The target is a bacterial corrinoid adenosyltransferase, an enzyme that transfers an adenosyl group from ATP to the cobalt of a corrinoid such as vitamin B12. The chain modelled here may be one domain of it.

Target sequence: MAKIYTKTGDRGDTRLFDGTKVRKHDDRVEAYGDVDELNSFIGAAASFLKDTELPSMLAEIQKDLFSVGAQLADPGFKNQSGAKFQIRKERIEALENAIDRFETELPALRQFILAGGGNAGALLHVARTVCRRAERRVVSLSEKVEVNPNVIEYLNRLSDFLFVIARVVNHREGKQEILW

The site combines a helical face with a neighboring loop. The helices present acids (E96, D100, E103, E135, E153, D160), arginines (R128, R132, R157) and a few greasy residues (I99, V139, I152, F163). The loop adds L109, R110, Q111 and F112.

The binder is a nanobody, and its residues are numbered sequentially along the chain shown rather than by an antibody scheme.

Starting design: EVQLQASGGGFVQPGGSLRLSCAASGYTYSISAMGWFRQAPGKEREFVSAIRTYGSGTTYYADSVKGRFTISRDNSKNTVYLQMNSLRAEDTATYYCAPNSDLATPFLVEAVDYWGQGTQVTVSS

Folding the sequences together gives this model.
């Protein structure tokens, strides 16, 4: 009953055609909101960085997240060639290559570390955990509606990237990681 | 959801070799790495080795096995291998494989949510 019901002017909450989308529309809003929050924390972390490379990479990631958010917010999105807001596999490969490169600056990790450090490093750790929450929300959405699997893979790699650069930033700033 | 199956254990003499396999099925694009752990009778489960599932495939080794064990992967089969050479009696244990979906949770026993069946390795004369 509830999944069929919708009021006039109510965008798909309970109508039959919108009833099967009531939970989906809410899930899209939550997924978009988590991606938007992630994007904001990346911007906050970037504001504490003084070099040129990492802020530039983070800005490109913010553009990717705008595209991801636009896809998630569009209930009519279809995965098609040339779609304006697609996240391409090459962007995932860029994160993987960056992880490999930046890890060469770091000692091997053998224990849990406390998420923290300097301002940028701590905020990158926050962005990392928000990224993981966003990924979980998109996975949940994908069980109900079509989502480009590149979005899920991108968010997963991005959380790994944010972890690595949080460590790199702290390492470059001379912040000792606290082992747990 | 990822399912992992470890295999390849057996009985071997000191100085011998074994190769373990860990086959993954289900979603693998949300896995950052796959790790090997072991538990000897009466001891705590401990980390042995891990490999990243993407990129250059960064590898990790516990000090006790470095130089003797080699981890590798075959992404076409979603399978990770542990080549164990120069085996010693202290390598006798049940060996487990487990996925890691988050680089921030290093390959510690405490980070593993689910343990599958292990494979027994016995090194004895």
């Amino acid at each position: 009953m509830a999944k069929i019901y919708t009021k006039t002017g109510d965008r798909g909450d309970t109508r039959l055609f919108d009833g099967t989308k009531v939970r989906k529309h809410d899930d899209r809003v939550e997924a978009y909101g988590d991606v938007d929050e992630l994007n904001s924390f990346i911007g906050a972390a970037a504001s504490f960085l003084k070099d040129t490379e990492l802020p530039s990479m983070l800005a490109e990631i913010q553009k990717d997240l705008f595209s991801v958010g636009a896809q998630l917010a569009d209930p009519g999105f279809k995965n098609q060639s040339g779609a304006k807001f697609q996240i391409r596999k090459e962007r995932i490969e860029a994160l993987e290559n960056a992880i490999d490169r930046f890890e060469t600056e770091l000692p091997a990790l053998r224990q849990f570390i406390l998420a923290g450090g300097g301002n940028a490093g701590a905020l990158l750790h926050v962005a990392r955990t928000v990224c993981r929450r966003a990924e979980r929300r998109v996975v949940s959405l994908s069980e109900k509606v079509e989502v480009n699997p590149n979005v899920i893979e991108y968010l997963n790699r991005l959380s790994d990237f944010l972890f690595v650069i949080a460590r790199v930033v702290n390492h470059r700033e001379g912040k000792q990681e606290i082992l747990w | 959801e990822v399912q992992l199956q470890a295999s390849g254990g057996g009985f071997v003499q000191p100085g011998g070799s074994l190769r373990l396999s860990c086959a993954a099925s289900g979603y693998t694009y949300s896995i950052s790495a796959m790790g090997w752990f072991r538990q000897a009778p009466g001891k705590e489960r401990e980390f042995v080795s891990a490999i990243r599932t993407y990129g250059s495939g960064t590898t990790y080794y516990a000090d006790s096995v470095k130089g003797r064990f080699t981890i590798s992967r075959d992404n076409s089969k979603n399978t990770v291998y542990l080549q164990m050479n120069s085996l010693r009696a202290e390598d006798t244990a049940t060996y487990y494989c487990a996925p890691n979906s988050d680089l921030a949770t290093p390959f510690l026993v405490e980070a593993v949510d689910y343990w599958g069946q292990g494979t027994q390795v016995t090194v004895s004369s």

In the starting model, CDR1 and CDR2 lay on the helices, while CDR3 reached both the helices and the loop. Structures and binding verdicts alike were computed, the verdicts from a predicted score of the interface, and nothing was measured. Each design below was compared with the parent sequence, meaning the best design up to that point.

## Design 1: R52L, T58I, A104S

Two mutations fell in CDR2 and one in CDR3. R52 formed salt bridges with target D100 and E103, T58 touched the same two acids only lightly, and A104 packed against target R128 and F163. The triple mutant was a poorer predicted binder, so the parent sequence stayed. L52 had no steady contact, I58 packed on E103, and S104 kept its packing and gained an H-bond to R128. Losing a positive charge beside two acids probably hurt, though the three mutations were not separated.

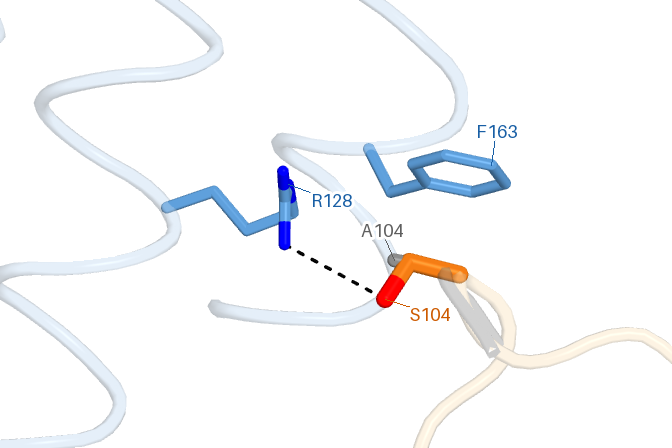
A104S, with the old side chain in gray, the new one in orange and target residues R128 and F163 in blue. The close-ups each come from a single predicted structure, whose polar contacts are dashed; the text goes by what most predictions agree on, which may be fewer bonds.

## Design 2: Y54I, L108M, E110V

Y54, in CDR2, packed on target E96, I99 and R157 and H-bonded to D160. In CDR3, L108 packed on target F112, while E110 had no steady contact. This combination was predicted to bind far worse and was dropped. The model did not settle on a reliable placement, so no new contacts can be read from it. Isoleucine lacks tyrosine's ring and hydroxyl, which may have contributed, but the result belongs to all three mutations together.

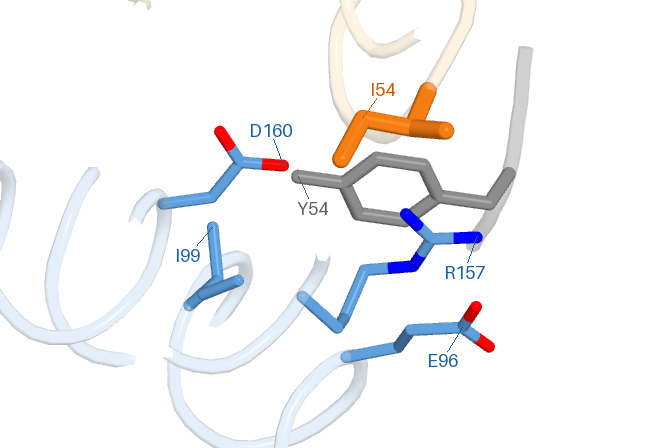
Y54I, drawn with target residues E96, I99, R157 and D160.

## Design 3: Y54S

Here the same CDR2 tyrosine, with its packing on target E96, I99 and R157 and its H-bond to D160, was changed alone. The design was again far poorer as a predicted binder, and the parent sequence was kept. S54 still packed on E96 and R157 but lost I99 and the H-bond to D160. Serine has a hydroxyl but no ring, so the likeliest cause is the lost aromatic bulk.

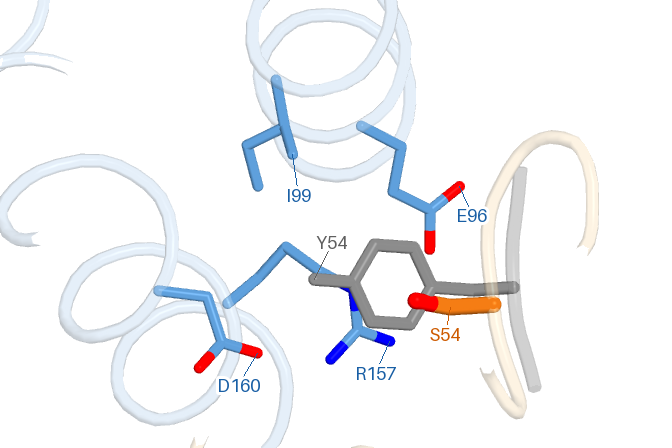
Y54S, drawn with target residues E96, I99, R157 and D160.

## Design 4: V109P

V109 sat late in CDR3 and had no steady contact with the target. With proline there, the design was predicted to bind better, and V109P was carried into the parent sequence. P109 did not touch the target either, and the salt bridge between binder D63 and target R110 was missing from this model. The contacts therefore don't explain the gain. Proline is a stiff residue, so a steadier loop is one possibility.

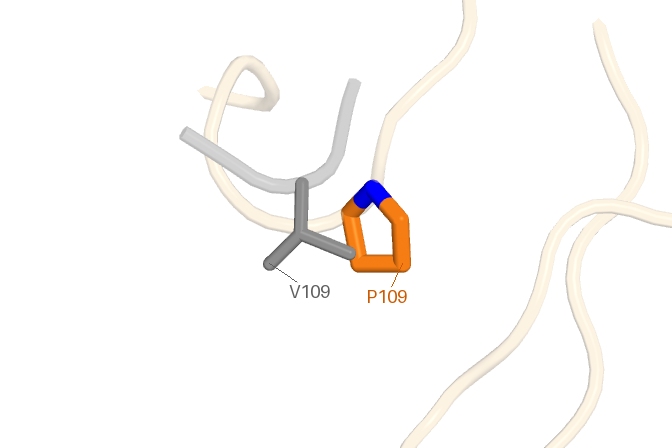
V109P, at a position with no target residue close enough to draw.

## Design 5: S56E

S56, in CDR2, held target D100 through two H-bonds, one from its backbone and one from its side chain. Glutamate left predicted binding about the same, and the parent sequence was retained. E56 kept the backbone H-bond and packed on D100, but it also placed a negative charge beside that acid. The surviving backbone bond may have offset the repulsion.

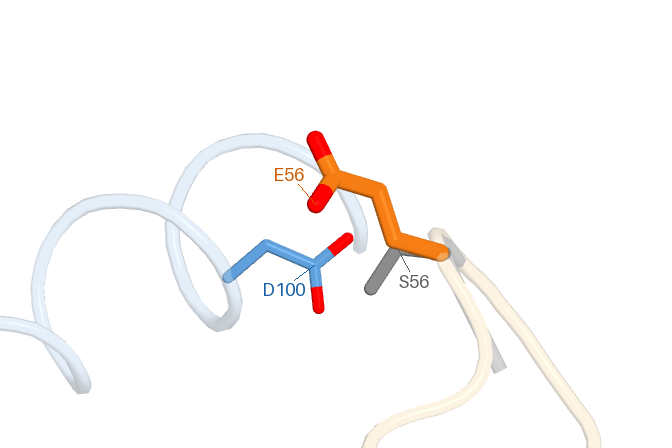
S56E, drawn with target residue D100.

## Design 6: S101R

S101, in CDR3, made only light contact with target R132 and N156. The arginine version was a better predicted binder and became the new parent sequence. Yet R101 showed no steady contact with the target, and its positive charge found no acid to pair with in the model. Nothing in the listed contacts accounts for the improvement.

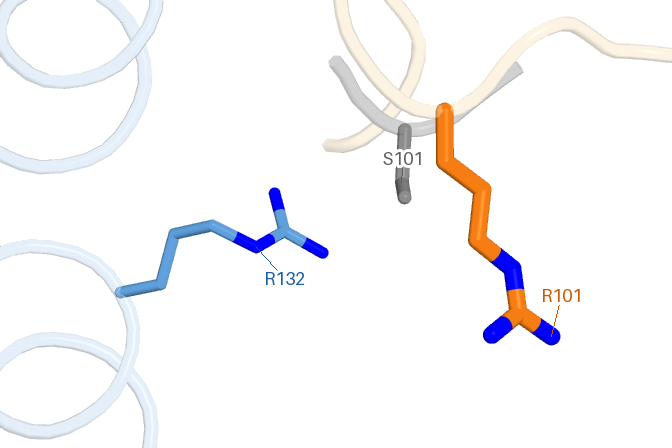
S101R, drawn with target residue R132.

## Design 7: Y54K

Y54 still packed on target E96, I99 and R157 and H-bonded to D160 when lysine was tried in its place. Predicted binding got worse, and the mutation was not kept. K54 packed on E96 and R157, but it lost I99 and D160 and brought its positive charge close to that of R157. Binder S32 also lost its H-bond to D160. A flexible charged chain probably could not replace the aromatic ring, and the nearby like charge may have added to the cost.

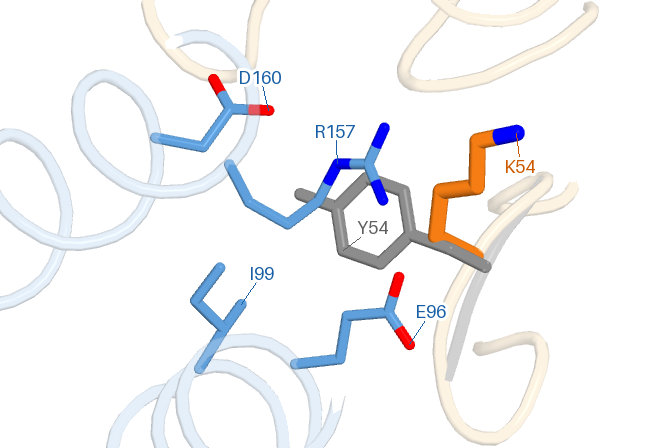
Y54K, drawn with target residues E96, I99, R157 and D160.

## Design 8: T105S

T105, in CDR3, packed on target F112. Trimming it to serine gave a poorer predicted binder, so threonine remained. S105 no longer packed on F112 and only grazed L109. New contacts to target R110 appeared from binder Y61 and L108, but they did not make up the difference. Serine is threonine without its methyl group, and that small loss of greasy surface beside an aromatic residue is a plausible reason.

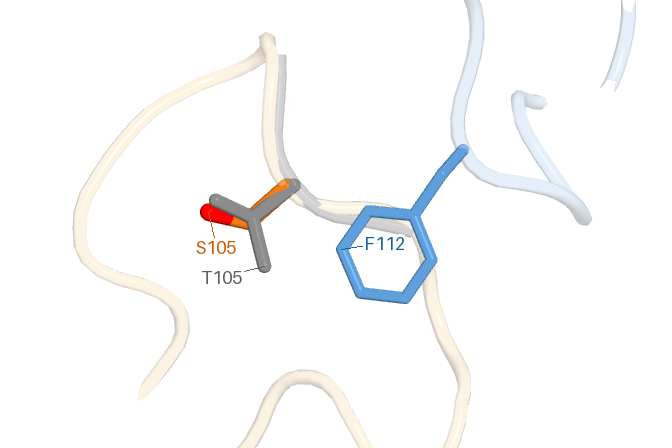
T105S, drawn with target residue F112.

## Design 9: L108Y

L108, in CDR3, also packed on target F112. Tyrosine at this position was predicted to bind worse, and the parent sequence held. Y108 still packed on F112, but binder A111 lost its own packing there. The larger side chain may have disturbed its neighbor, although the contacts give only a partial explanation.

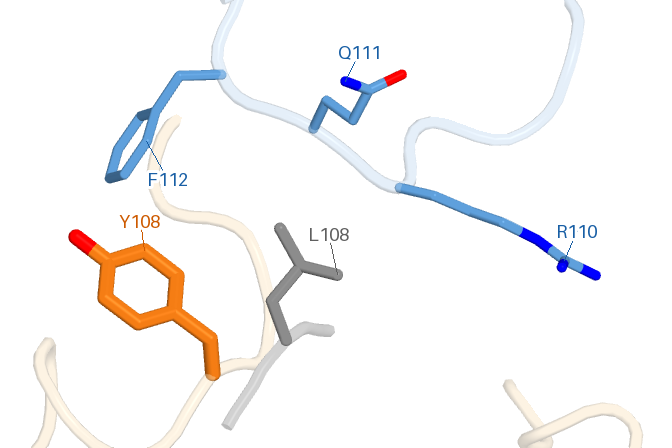
L108Y, drawn with target residues R110, Q111 and F112.

## Design 10: Y29G, T53I, P106V

This design changed one residue in each CDR. Y29 packed on target I152, T53 had no steady contact, and P106 packed on target Q111 and F112. Together the mutations made a better predicted binder, and all three were carried forward. G29 and I53 touched the target only lightly, and V106 had no steady contact. Elsewhere in CDR1, S30 now packed on N156, S32 H-bonded to N156, and I31 formed a backbone H-bond to R157. These CDR1 contacts may underlie the gain, but no single mutation can be credited.

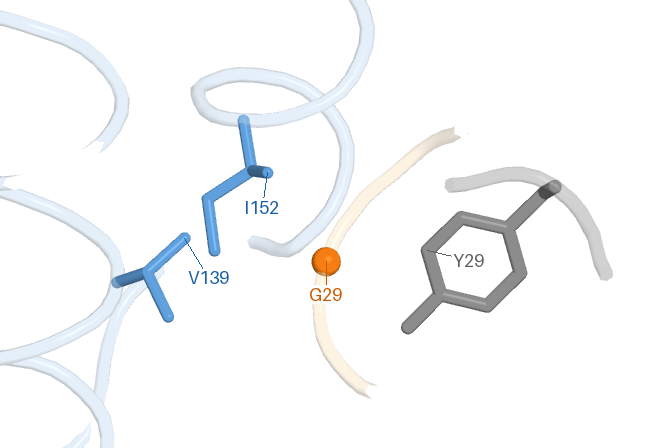
Y29G, with the old binder laid onto the new pose and target residues V139 and I152 drawn.

## Design 11: I53V, R101D, V106I

In the parent sequence, I53 brushed target R157, R101 made a backbone H-bond to N156, and V106 had no steady contact. The new combination was a poorer predicted binder and was set aside. D101 formed a salt bridge with R132 and backbone H-bonds to R132 and N156, while V53 and I106 had no steady contact. CDR1 lost the I31 bond to R157 and the S32 bond to N156. Those losses may have outweighed the new salt bridge, but the mutations were not tested apart.

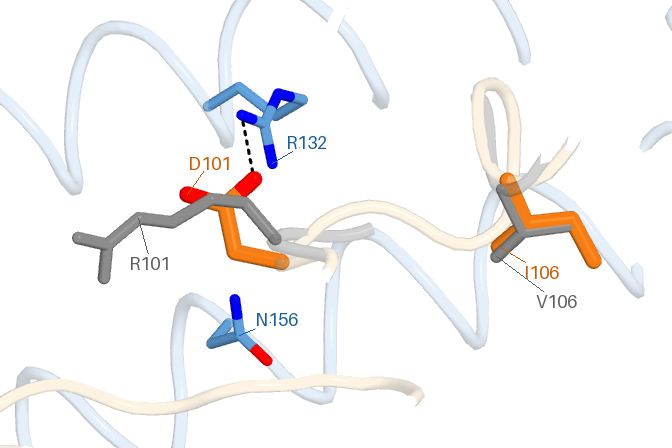
R101D and V106I, drawn with target residues R132 and N156.

## Design 12: S56R

S56 still H-bonded to target D100 through both backbone and side chain. Arginine brought no real change in predicted binding, so serine stayed. R56 kept the backbone H-bond and packed on D100, without a listed salt bridge. As with glutamate at this position, the constant feature was the backbone bond, which may be why the side chain mattered little.

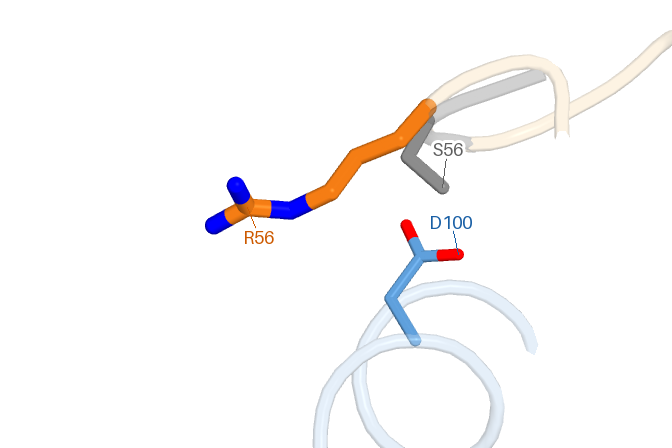
S56R, drawn with target residue D100.

## Design 13: L103P

L103, in CDR3, packed on target D160 and F163 and made a backbone H-bond to D160. The proline mutant was predicted to bind far worse, and it was rejected. P103 still packed on both residues, but its backbone bond to D160 was gone, and the CDR1 contacts with N156 and R157 were rearranged. Proline lacks the backbone N–H of other residues and restricts the chain, which probably explains much of the drop.

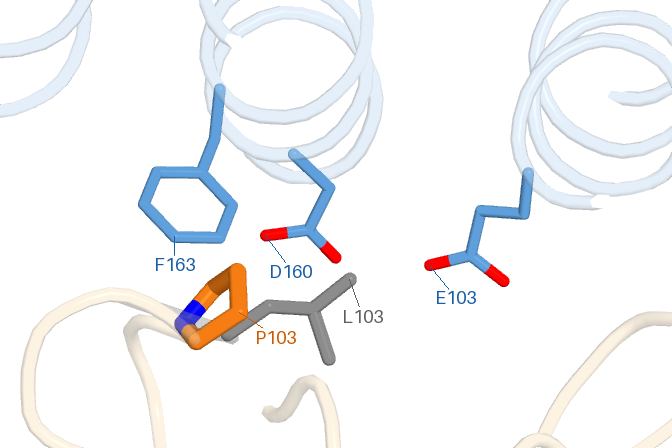
L103P, drawn with target residues E103, D160 and F163.

## Design 14: S56R, R101Q, F107S

S56 H-bonded to target D100, R101 made a backbone H-bond to N156, and F107, in CDR3, packed on target L109, R110 and Q111. Changing all three gave a poorer predicted binder, and the parent sequence was unchanged. R56 stayed on D100, and Q101 made backbone H-bonds to R132 and N156. S107 packed only on Q111 and H-bonded to the backbone of F112. S56R had been neutral alone, so suspicion falls on the other two, perhaps through the lost aromatic packing of F107.

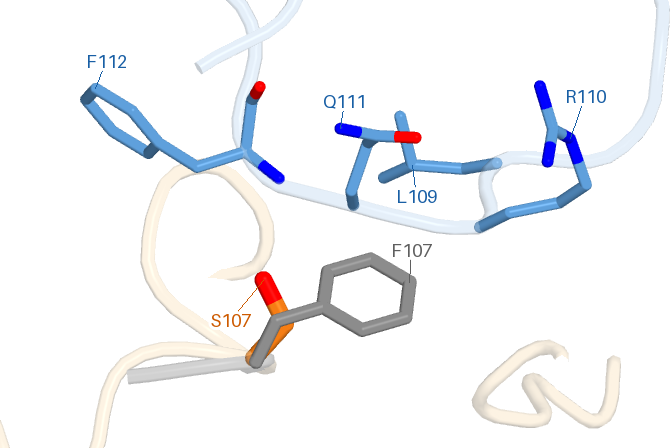
F107S, drawn with target residues L109, R110, Q111 and F112.

## Design 15: D102E

D102, in CDR3, packed on target R132 and formed a salt bridge with it. Glutamate was about equal in predicted binding, and aspartate was kept. E102 held the salt bridge to R132 and added one to R128, while S30 exchanged its packing on N156 for a backbone H-bond. Both side chains carry the negative charge that suits these arginines, which fits the near-equal result.

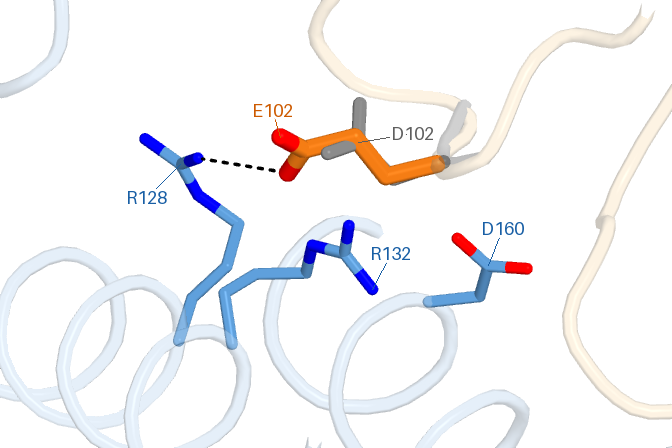
D102E, drawn with target residues R128, R132 and D160.

## The final design

The overall best was the parent sequence left standing after design 15, with Y29G, T53I, S101R, P106V and V109P. It was predicted to bind far better than the starting design.

Final design: EVQLQASGGGFVQPGGSLRLSCAASGYTGSISAMGWFRQAPGKEREFVSAIRIYGSGTTYYADSVKGRFTISRDNSKNTVYLQMNSLRAEDTATYYCAPNRDLATVFLPEAVDYWGQGTQVTVSS

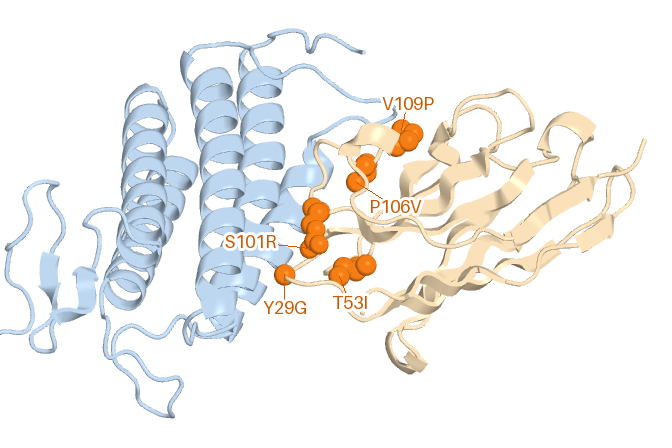
The whole final complex, with the target in pale blue, the binder in pale orange and the side chains that differ from the start as orange spheres.

## What this target wants from a binder

The predictions most clearly favor tyrosine at position 54. Its ring covers target E96, I99 and R157, and it H-bonds to D160; serine and lysine alone both fared worse, as did isoleucine in a combination. Position 103 favors leucine, which packs on D160 and F163 and leaves the backbone free to bond, so proline is best avoided there.

Charge should match the local surface. An acid at 102 suits R132, and aspartate and glutamate did about equally well. Arginine at 52 pairs with D100 and E103, although its loss was tested only alongside other mutations. Position 56 tolerated serine, glutamate and arginine, all of which kept the backbone bond to D100.

Near the target's loop, modest greasy side chains at 105 and 108 suit F112: threonine beat serine, and leucine beat tyrosine. Phenylalanine at 107 looks useful, but that evidence is mixed with other changes.

Some gains had no visible cause at the interface. Proline at 109 and arginine at 101 were both favored without steady side-chain contacts, so contacts alone are an incomplete guide here.